# Designing a minibinder for a Chloroflexota metallophosphoesterase family protein

Target sequence: MRTSRQTPPKPGPTISSLTSPPAAIPTSLNPQYNFPYKRDSIAMRTLIVSDIHSNIVAFDAVIRDAKARGPVDIIWSLGDIVGYGPHPNECLDTLRGFEHVAIAGNHDLGSIGAIYLGMFNEEAAIACEWNGEQLSPDNRAYLEGLPRVVQQGEFTLAHGSLRDPVWEYLIHEEAARASFALLETPFLLIGHSHLPLIFEEIVSAPDAPPRVHSVGRLNHGSLIHLPDNVRLILNPGSVGQPRDGDPRAAYAILDTDARTYTQFRVQYDVESAQKNIRDAGLPLSLAERLAYGL

Starting binder: MDDSFEPISPADEMFFLLLDLLKGIPRGREFAIERLAQLFERLNPGDFSELMRQLSFSRRSRAAELISRIYDDAVDGKEVIDALERFVRR

The two are predicted to dock like this:
């Protein structure tokens, strides 16, 4: 190592509407966007979850916390309901007890043998195989039927990205731009990276090229008013295996009447979740990491 | 939008760029290599330690060895790019 770098961190990206380019036209009027959706006239509070990863302790805590904040009319699951953790049937049964929309993630597909496990690291592959062995026939059939991409009103749901729904980590602007180019709705919801994050795309004039940039990470209590004049990619982070250094389960609430997306974190009984992993005989590092949010 | 947003940490960004390279998928490879080299120029000891912890928990020993060698040995961005290109070829 040649030198320690002592530069203070720069502030995060500024939200485009505050710093920025000439007023963008509403996305519903922008000729670059062709939206085959209609706005739902019924007010809904949607619990948005991703990467539950068979962690029933975390998933139960999320549901309890969300219900304490207001009604949960529907759950949107952005994939990886199973894998890593030891309770795939419990997580699936809980999700399936709600009105819900769900898409497949790579661990869902890996657990049912639909994709090559050699693309996973060894511990993830062991956990996928173990989860597949635990699945009831009904829950296996449910996972086999999951779509990889779904449109719901103004939202498109995909696990990794639109360019590669199964494997791509959408964590930098080049990947975001590639998915925005495929996006047919104003908003894209993703998971897979286990990081709460947001990207935006701005078109300043009808014939100008779009600009794409990372806005940053979403923290507990971050509130997004869904804009009319930009497109967004949002990730709620992971319920069952956070990777942003915060061990609290991550989720979001979409309120279509208020047009808000709010990021939340909830503490759960990590020690019990760790014990569940150890008792199942799954790799011990999968238990250890939960305490660090890594 | 709220000014309280924090940027994606260098450790997190580097970790996922390395995972993309390990998959061997050609799309975005040149971007990932160049972006990693940029991130190394500003990598402080705290972010380095965090990245190494993430690689350890994900059982990515090949990537961890590479990152440790680059952190210890590389003197400029060209050396970082060269090391990453060799890593991808293996």
């Amino acid at each position: 190592m040649r030198t320690s770098r002592q530069t203070p961190p720069k502030p995060g990206p500024t939200i485009s509407s505050l710093t920025s380019p000439p007023a963008a036209i509403p996305t519903s009027l922008n000729p670059q966007y062709n939206f085959p959706y209609k706005r739902d006239s019924i007010a809904m509070r949607t619990l948005i979850v991703s990467d539950i990863h068979s962690n029933i302790v975390a998933f139960d805590a999320v549901i309890r916390d969300a219900k304490a904040r207001g009604p949960v009319d529907i759950i949107w699951s952005l994939g990886d309901i199973v894998g890593y953790g030891p309770h795939p049937n419990e997580c699936l049964d809980t999700l399936r007890g709600f009105e819900h929309v769900a898409i497949a993630g790579n661990h869902d597909l890996g657990s049912i043998g639909a994709i090559y496990l050699g693309m996973f690291n060894e511990e993830a592959a062991i956990a996928c195989e173990w989860n597949g062995e635990q699945l009831s026939p009904d829950n296996r059939a449910y996972l086999e039927g999951l779509p990889r991409v779904v449109q719901q009103g103004e939202f498109t749901l995909a696990h990794g990205s639109l360019r590669d729904p199964v494997w791509e980590y959408l964590i930098h602007e080049e990947a975001a731009r590639a998915s925005f180019a495929l996006l047919e709705t104003p908003f894209l919801l993703i998971g897979h990276s286990h990081l709460p994050l947001i990207f935006e795309e701005i078109v300043s004039a009808p014939d100008a090229p779009p600009r794409v940039h990372s806005v940053g990470r979403l923290n507990h209590g971050s509130l997004i008013h869904l804009p009319d004049n930009v497109r967004l990619i949002l990730n709620p982070g992971s319920v069952g295996q956070p990777r942003d250094g915060d061990p609290r389960a991550a989720y979001a609430i979409l309120d279509t009447d208020a047009r808000t997306y709010t990021q939340f974190r909830v503490q759960y009984d990590v020690e019990s979740a760790q014990k569940n992993i150890r008792d199942a005989g799954l790799p011990l590092s999968l238990a250890e990491r939960l305490a660090y949010g890594l | 939008m709220d000014d309280s947003f924090e940027p994606i940490s260098p450790a997190d960004e580097m970790f996922f760029l390395l995972l993309d390279l390990l998959k061997g998928i050609p799309r975005g490879r040149e971007f990932a290599i160049e972006r990693l080299a940029q991130l190394f120029e500003r990598l402080n000891p705290g972010d380095f330690s965090e990245l190494m912890r993430q690689l350890s928990f994900s059982r990515r020993s090949r990537a961890a060895e590479l990152i440790s060698r680059i952190y210890d040995d590389a003197v400029d961005g060209k050396e970082v790019i060269d090391a990453l290109e060799r890593f991808v070829r293996r």

All structures and binding outcomes here are computed predictions rather than measurements.

## The binder's opening loop and scattered positions beyond it

Does Phe5Tyr enhance binding to the target? No, predicted binding is about the same, and Phe5 stays. In the binder's opening loop, either ring rests against target Val215, Leu218 and Ile224, while tyrosine trades target Ile15 and Ser222 for Ile198. This largely hydrophobic patch seems to tolerate the hydroxyl without rewarding it.

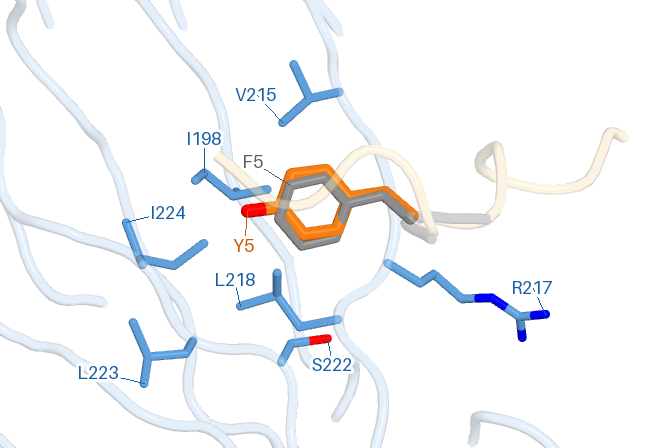
Phe5Tyr, with the old side chain gray, the new one orange, and target residues including Val215, Leu218 and Ile224 blue. Throughout, dashed lines are the polar contacts of just the one model drawn; only those that persist from model to model count as bonds in the text.

Is Pro7Arg/Ile8Leu/Phe40Met/Ser58Thr deleterious to binding? Yes, it is predicted to be. Leu8 only grazes target Leu197, where Ile8 sits snugly, and Thr58 loses the backbone hydrogen bond to target Asn121. Position 7 stays marginal, position 40 makes no lasting contact, and the binder shifts. Either lost interaction could matter, but no replacement is isolated.

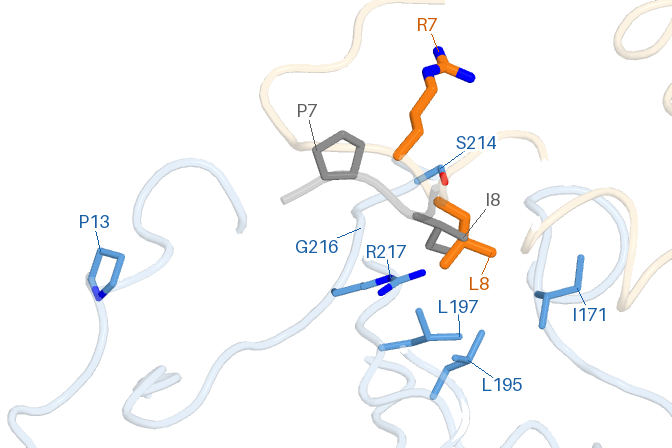
Ile8Leu and Pro7Arg, with target Leu195, Leu197, Gly216 and Arg217.

With Glu41Gln/Val75Arg, does the binder become less sticky? No, it is modelled as about equally sticky, and neither replacement is kept. Position 41 in the second helix and position 75 in a loop have no stable target partner before or after, which probably explains the tolerance.

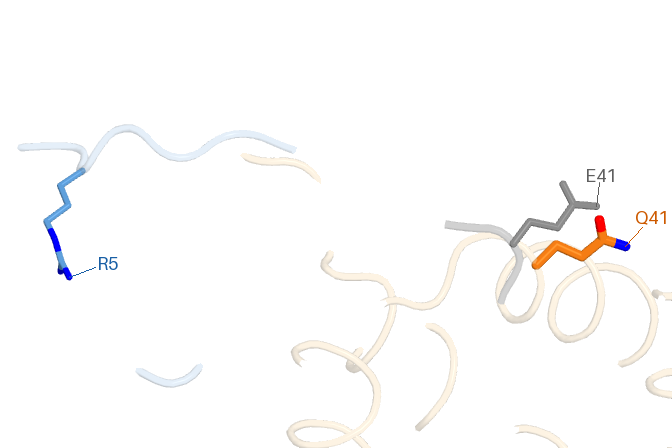
Glu41Gln, with target Arg5.

Should I worry that Asp3Arg/Phe5Ile/Asp12Ala/Phe57Glu might wreck binding? Yes, predicted binding is far worse, and the variant cannot be placed reliably. Binder Asp3 has no lasting contact, but Phe5 covers a hydrophobic patch, Asp12 forms a salt bridge with target Arg217, and Phe57 lies against target Glu288, Arg289, Tyr292 and Leu294. Losing both rings and the bridge plausibly removes too much support.

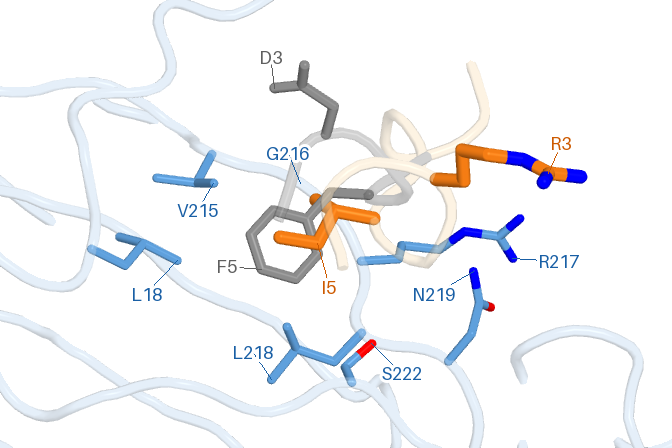
Phe5Ile and Asp3Arg, with target Val215, Arg217, Leu218 and Asn219.

Does Ile8Thr enhance binding? No, it greatly reduces predicted binding, leaving no dependable bound arrangement. Binder Ile8 normally meets Leu197 on a target strand. Threonine is similarly branched but smaller and polar, so this lone replacement suggests that the site needs hydrophobic bulk.

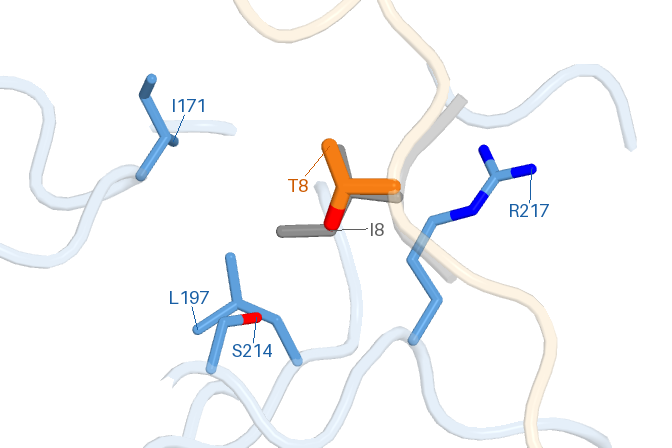
Ile8Thr, with target Ile171, Leu197, Ser214 and Arg217.

## The binder's helices and the target's C-terminal surface

Is Asp2Phe/Pro7Tyr/Phe57Tyr/Tyr71Phe deleterious? Yes, severely so in the prediction, and the binder's placement becomes uncertain. Of the original residues, only Phe57 in the third helix is firmly engaged; Pro7 merely brushes the target. An added hydroxyl may fit poorly near target Tyr292 and Leu294, though losing the proline's stiffness could also be responsible.

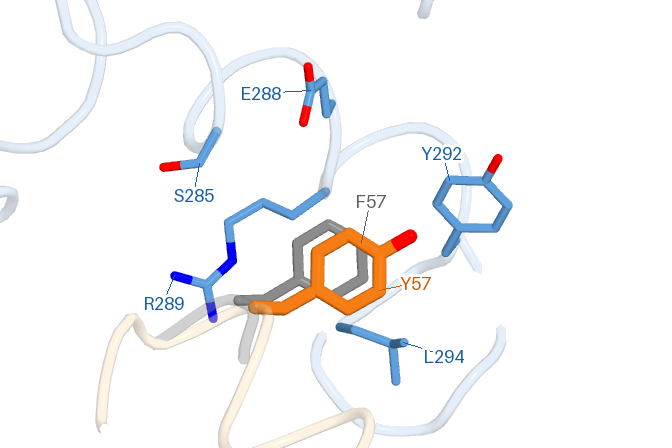
Phe57Tyr, with target Glu288, Arg289, Tyr292 and Leu294.

Does Ser58Asp make the binder less sticky? No, it is predicted to become stickier, and this is now the best design so far. Asp58, in the third helix, keeps the backbone hydrogen bond to target Asn121 and, as the binder shifts, adds a further hydrogen bond there and a salt bridge to target Arg289. A carboxylate appears well suited to this pairing of an amide and a positive charge.

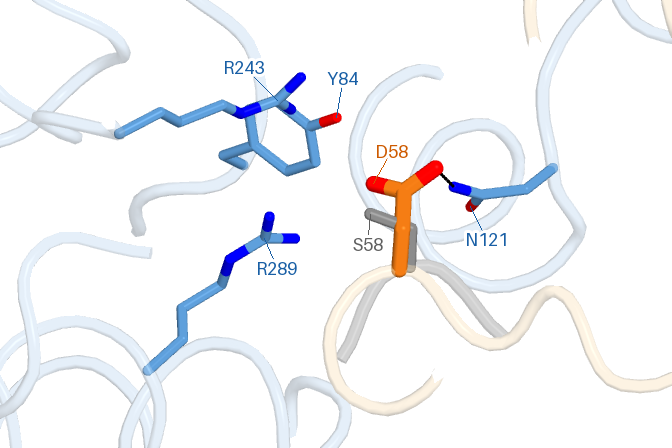
Ser58Asp, with target Tyr84, Asn121, Arg243 and Arg289.

Is there reason to worry about Lys23Phe/Phe57Ile? Yes, binding is predicted to worsen. In the first helix, Phe23 keeps target Met119 but exchanges Trp167 for Tyr169. Ile57 still reaches target Arg289 and Leu294 but loses Glu288 and Tyr292. A flat ring may span that surface better, although either replacement could cause the decline.

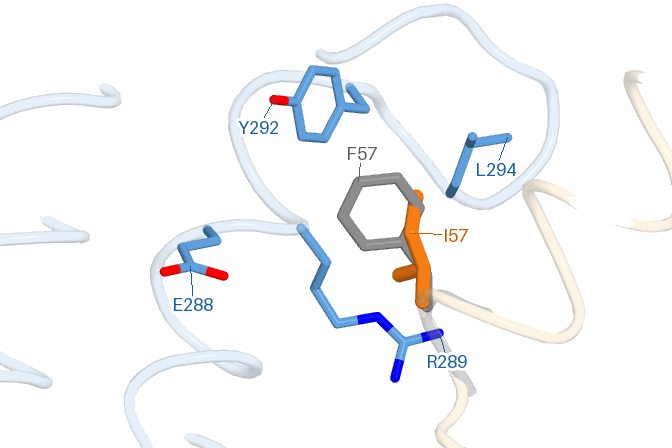
Phe57Ile, with target Glu288, Arg289, Tyr292 and Leu294.

Does Phe31Asp/Arg59Gly enhance binding? Yes, predicted binding improves, and both replacements are carried forward. The local contacts do not explain why: Asp31, in the second helix, loses target His172 and sits near the like-charged Glu174, while Gly59 gives up a salt bridge to target Glu123. The benefit may come from the binder resettling, which brings its Asp20, Arg27 and Arg35 against target Tyr169, Asp164 and His172, respectively.

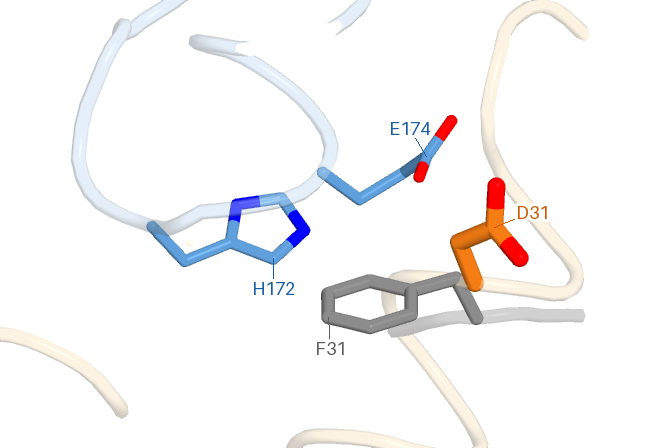
Phe31Asp, with target His172 and Glu174.

## The binder's loops and second helix

Is Pro7Leu deleterious? Yes, predicted binding falls sharply. Both residues only skim target Val215 and Arg217, though binder Leu17 loses its contact with target Ile171. The contacts hardly account for so large a drop; proline may help shape the opening loop in this design.

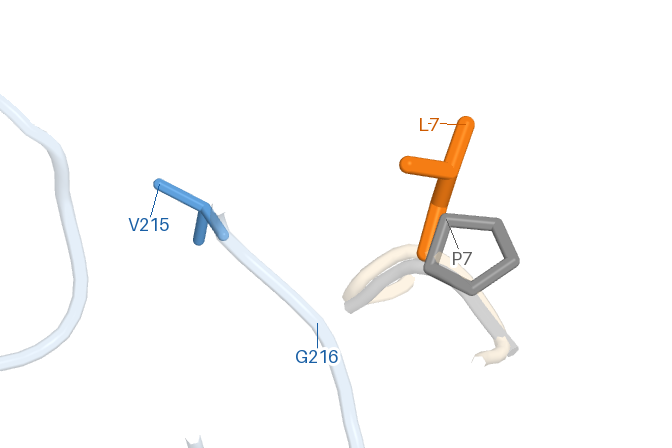
Pro7Leu, with target Val215 and Gly216.

With Leu22Arg/Ile25Ser, does the binder become less sticky? Yes, it is expected to. Binder Ile25, in the loop after the first helix, nestles against target Met119 and Trp167. The small, polar serine loses both, and Arg22 only brushes that methionine. Binder Arg27 also loses its salt bridge to target Asp164. Gains elsewhere, including a bridge from binder Asp31 to target Arg163, apparently fail to compensate.

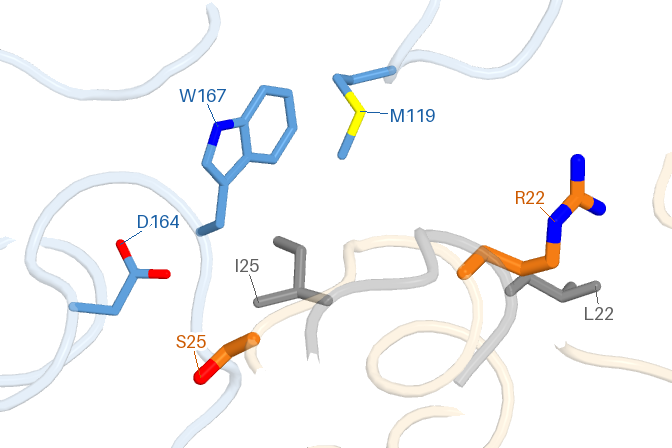
Ile25Ser and Leu22Arg, with target Met119, Asp164 and Trp167.

Should I worry that Gly24Ala might harm binding? Yes, binding is predicted to worsen. Neither residue holds on to the target, yet binder Leu17 parts from target Ile171 and binder Arg27 loses its salt bridge to target Glu168. Glycine may permit a bend in this loop that alanine resists.

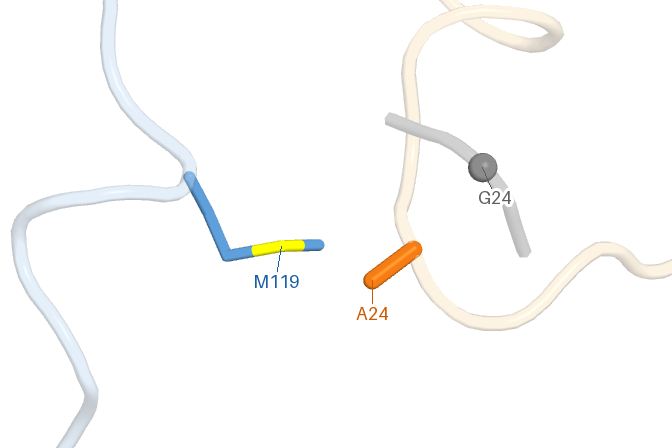
Gly24Ala, with target Met119.

Does Asp31Phe enhance binding? No, computed binding is essentially unaltered, so Asp31 stays. The restored ring regains target His172 and removes the like-charge pairing with Glu174, but binder Ile25 and Arg27 lose target Met119 and Asp164, respectively. Since this reversal makes little difference, Arg59Gly is the likelier source of the earlier joint gain.

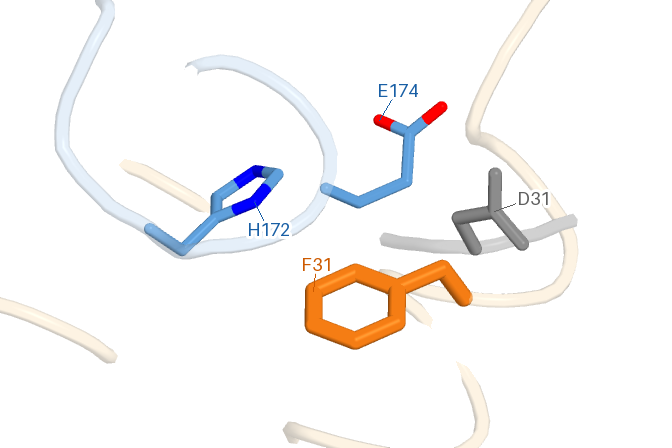
Asp31Phe, with target His172 and Glu174.

Is Ile25Gly/Arg27Glu/Arg60Asn/Asp82Glu deleterious? Yes, modelled binding declines, and the binder shifts. Gly25 loses target Met119 and Trp167, Glu27 forfeits the salt bridges to target Asp164 and Glu168, and Asn60 lets go of target Asn121. Position 82 remains unengaged. Lost hydrophobic contact and a charge reversal beside acidic residues are both plausible causes.

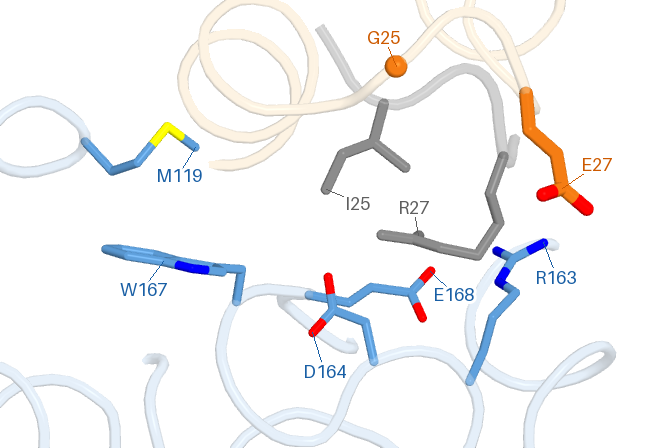
Arg27Glu and Ile25Gly, with target Met119, Arg163, Asp164, Trp167 and Glu168.

Does Ile8Lys/Asp20Leu/Asp31Leu/Arg35His make the binder less sticky? Yes, far less by prediction, with no trustworthy placement. Lysine puts a charge where Ile8 meets the hydrophobic target residues Ile171, Leu197 and Val215. Leucine cannot reproduce Asp20's hydrogen bond to the backbone of target Tyr169, and the binder's partners for target Glu174 and His172 change too. The Ile8Thr result makes position 8 a suspect without clearing the others.

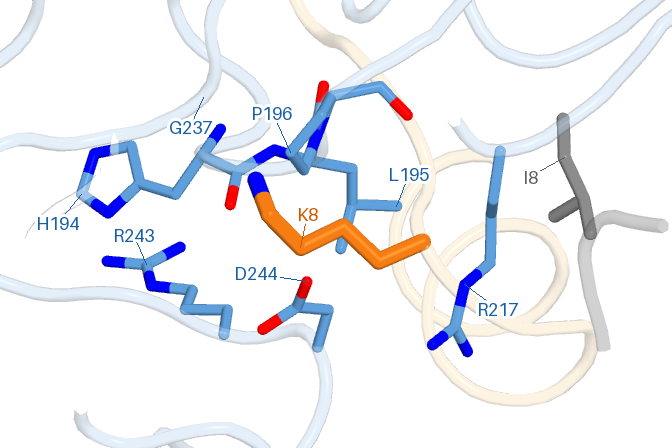
Ile8Lys, with the variant laid onto the earlier design's pose and target residues including Leu195, Pro196 and Arg217.

Should I be worried about Pro7Leu/Lys23Val/Gly28Val/Arg60Asn? No, it is predicted to enhance binding, and all four replacements are kept. In the second helix, Val28 settles against target Arg163 and Glu168, where glycine scarcely reaches the arginine. Val23 retains target Met119 and Trp167, Leu7 stays peripheral, and Asn60 loses target Asn121. Binder Phe16 gains target Arg243 and binder Asp31 bridges to target Arg163, though some other contacts lapse.

The added bulk at position 28 may help, but no trial isolates it. Pro7Leu, so costly alone in the predictions, is accommodated here for reasons the contacts do not reveal.

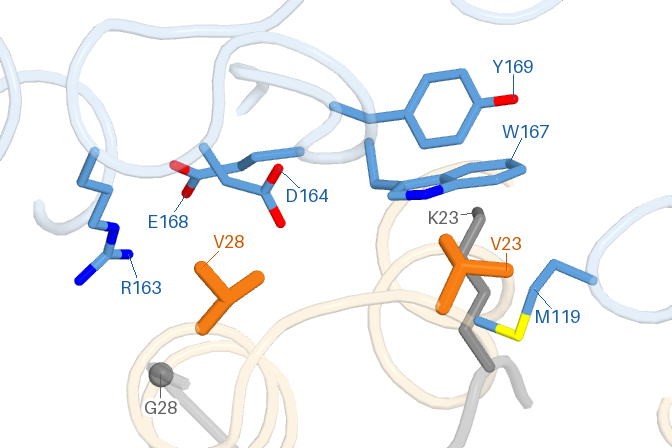
Lys23Val and Gly28Val, with target Met119, Arg163, Trp167 and Glu168.

## The whole interface

The best design overall carries Pro7Leu/Lys23Val/Gly28Val/Phe31Asp/Ser58Asp/Arg59Gly/Arg60Asn. It is predicted to bind far better than the starting binder, with a confidently modelled interface.

Final binder: MDDSFELISPADEMFFLLLDLLVGIPRVREDAIERLAQLFERLNPGDFSELMRQLSFDGNSRAAELISRIYDDAVDGKEVIDALERFVRR

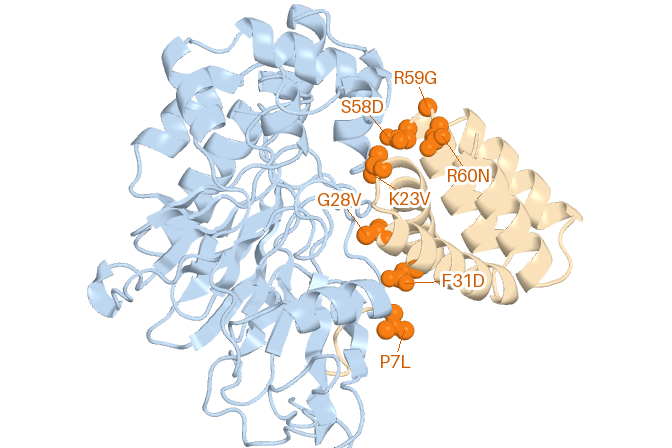
The final complex, with the target pale blue, the binder pale orange and side chains that differ from the start as orange spheres.

What does this target want from a binder? The predictions favor hydrophobic side chains against its strands: an aromatic ring at binder position 5, either phenylalanine or tyrosine, and isoleucine at position 8 beside target Leu197. At the target's C-terminal surface, they favor binder Phe57 together with Asp58, whose charge pairs with target Arg289, and probably glycine at position 59.

In the middle of the interface, the favored design sets Val23 against target Met119 and Trp167, and Val28 against target Arg163 and Glu168, while position 31 accepts either aspartate or phenylalanine. Binder Phe16, Leu17 and Leu19 cover the surface around target Tyr169 and Ile171, and binder Glu6 and Asp20 make polar links to target Arg217 and Tyr169, although none of these five is tested alone.

The predictions argue against a polar residue at binder position 8 and against alanine in place of Gly24. Less directly, combined replacements warn against removing the ring at position 57, shrinking Ile25 or reversing the charge of Arg27. Replacing Pro7 calls for caution, because its predicted effect appears to depend on what changes with it.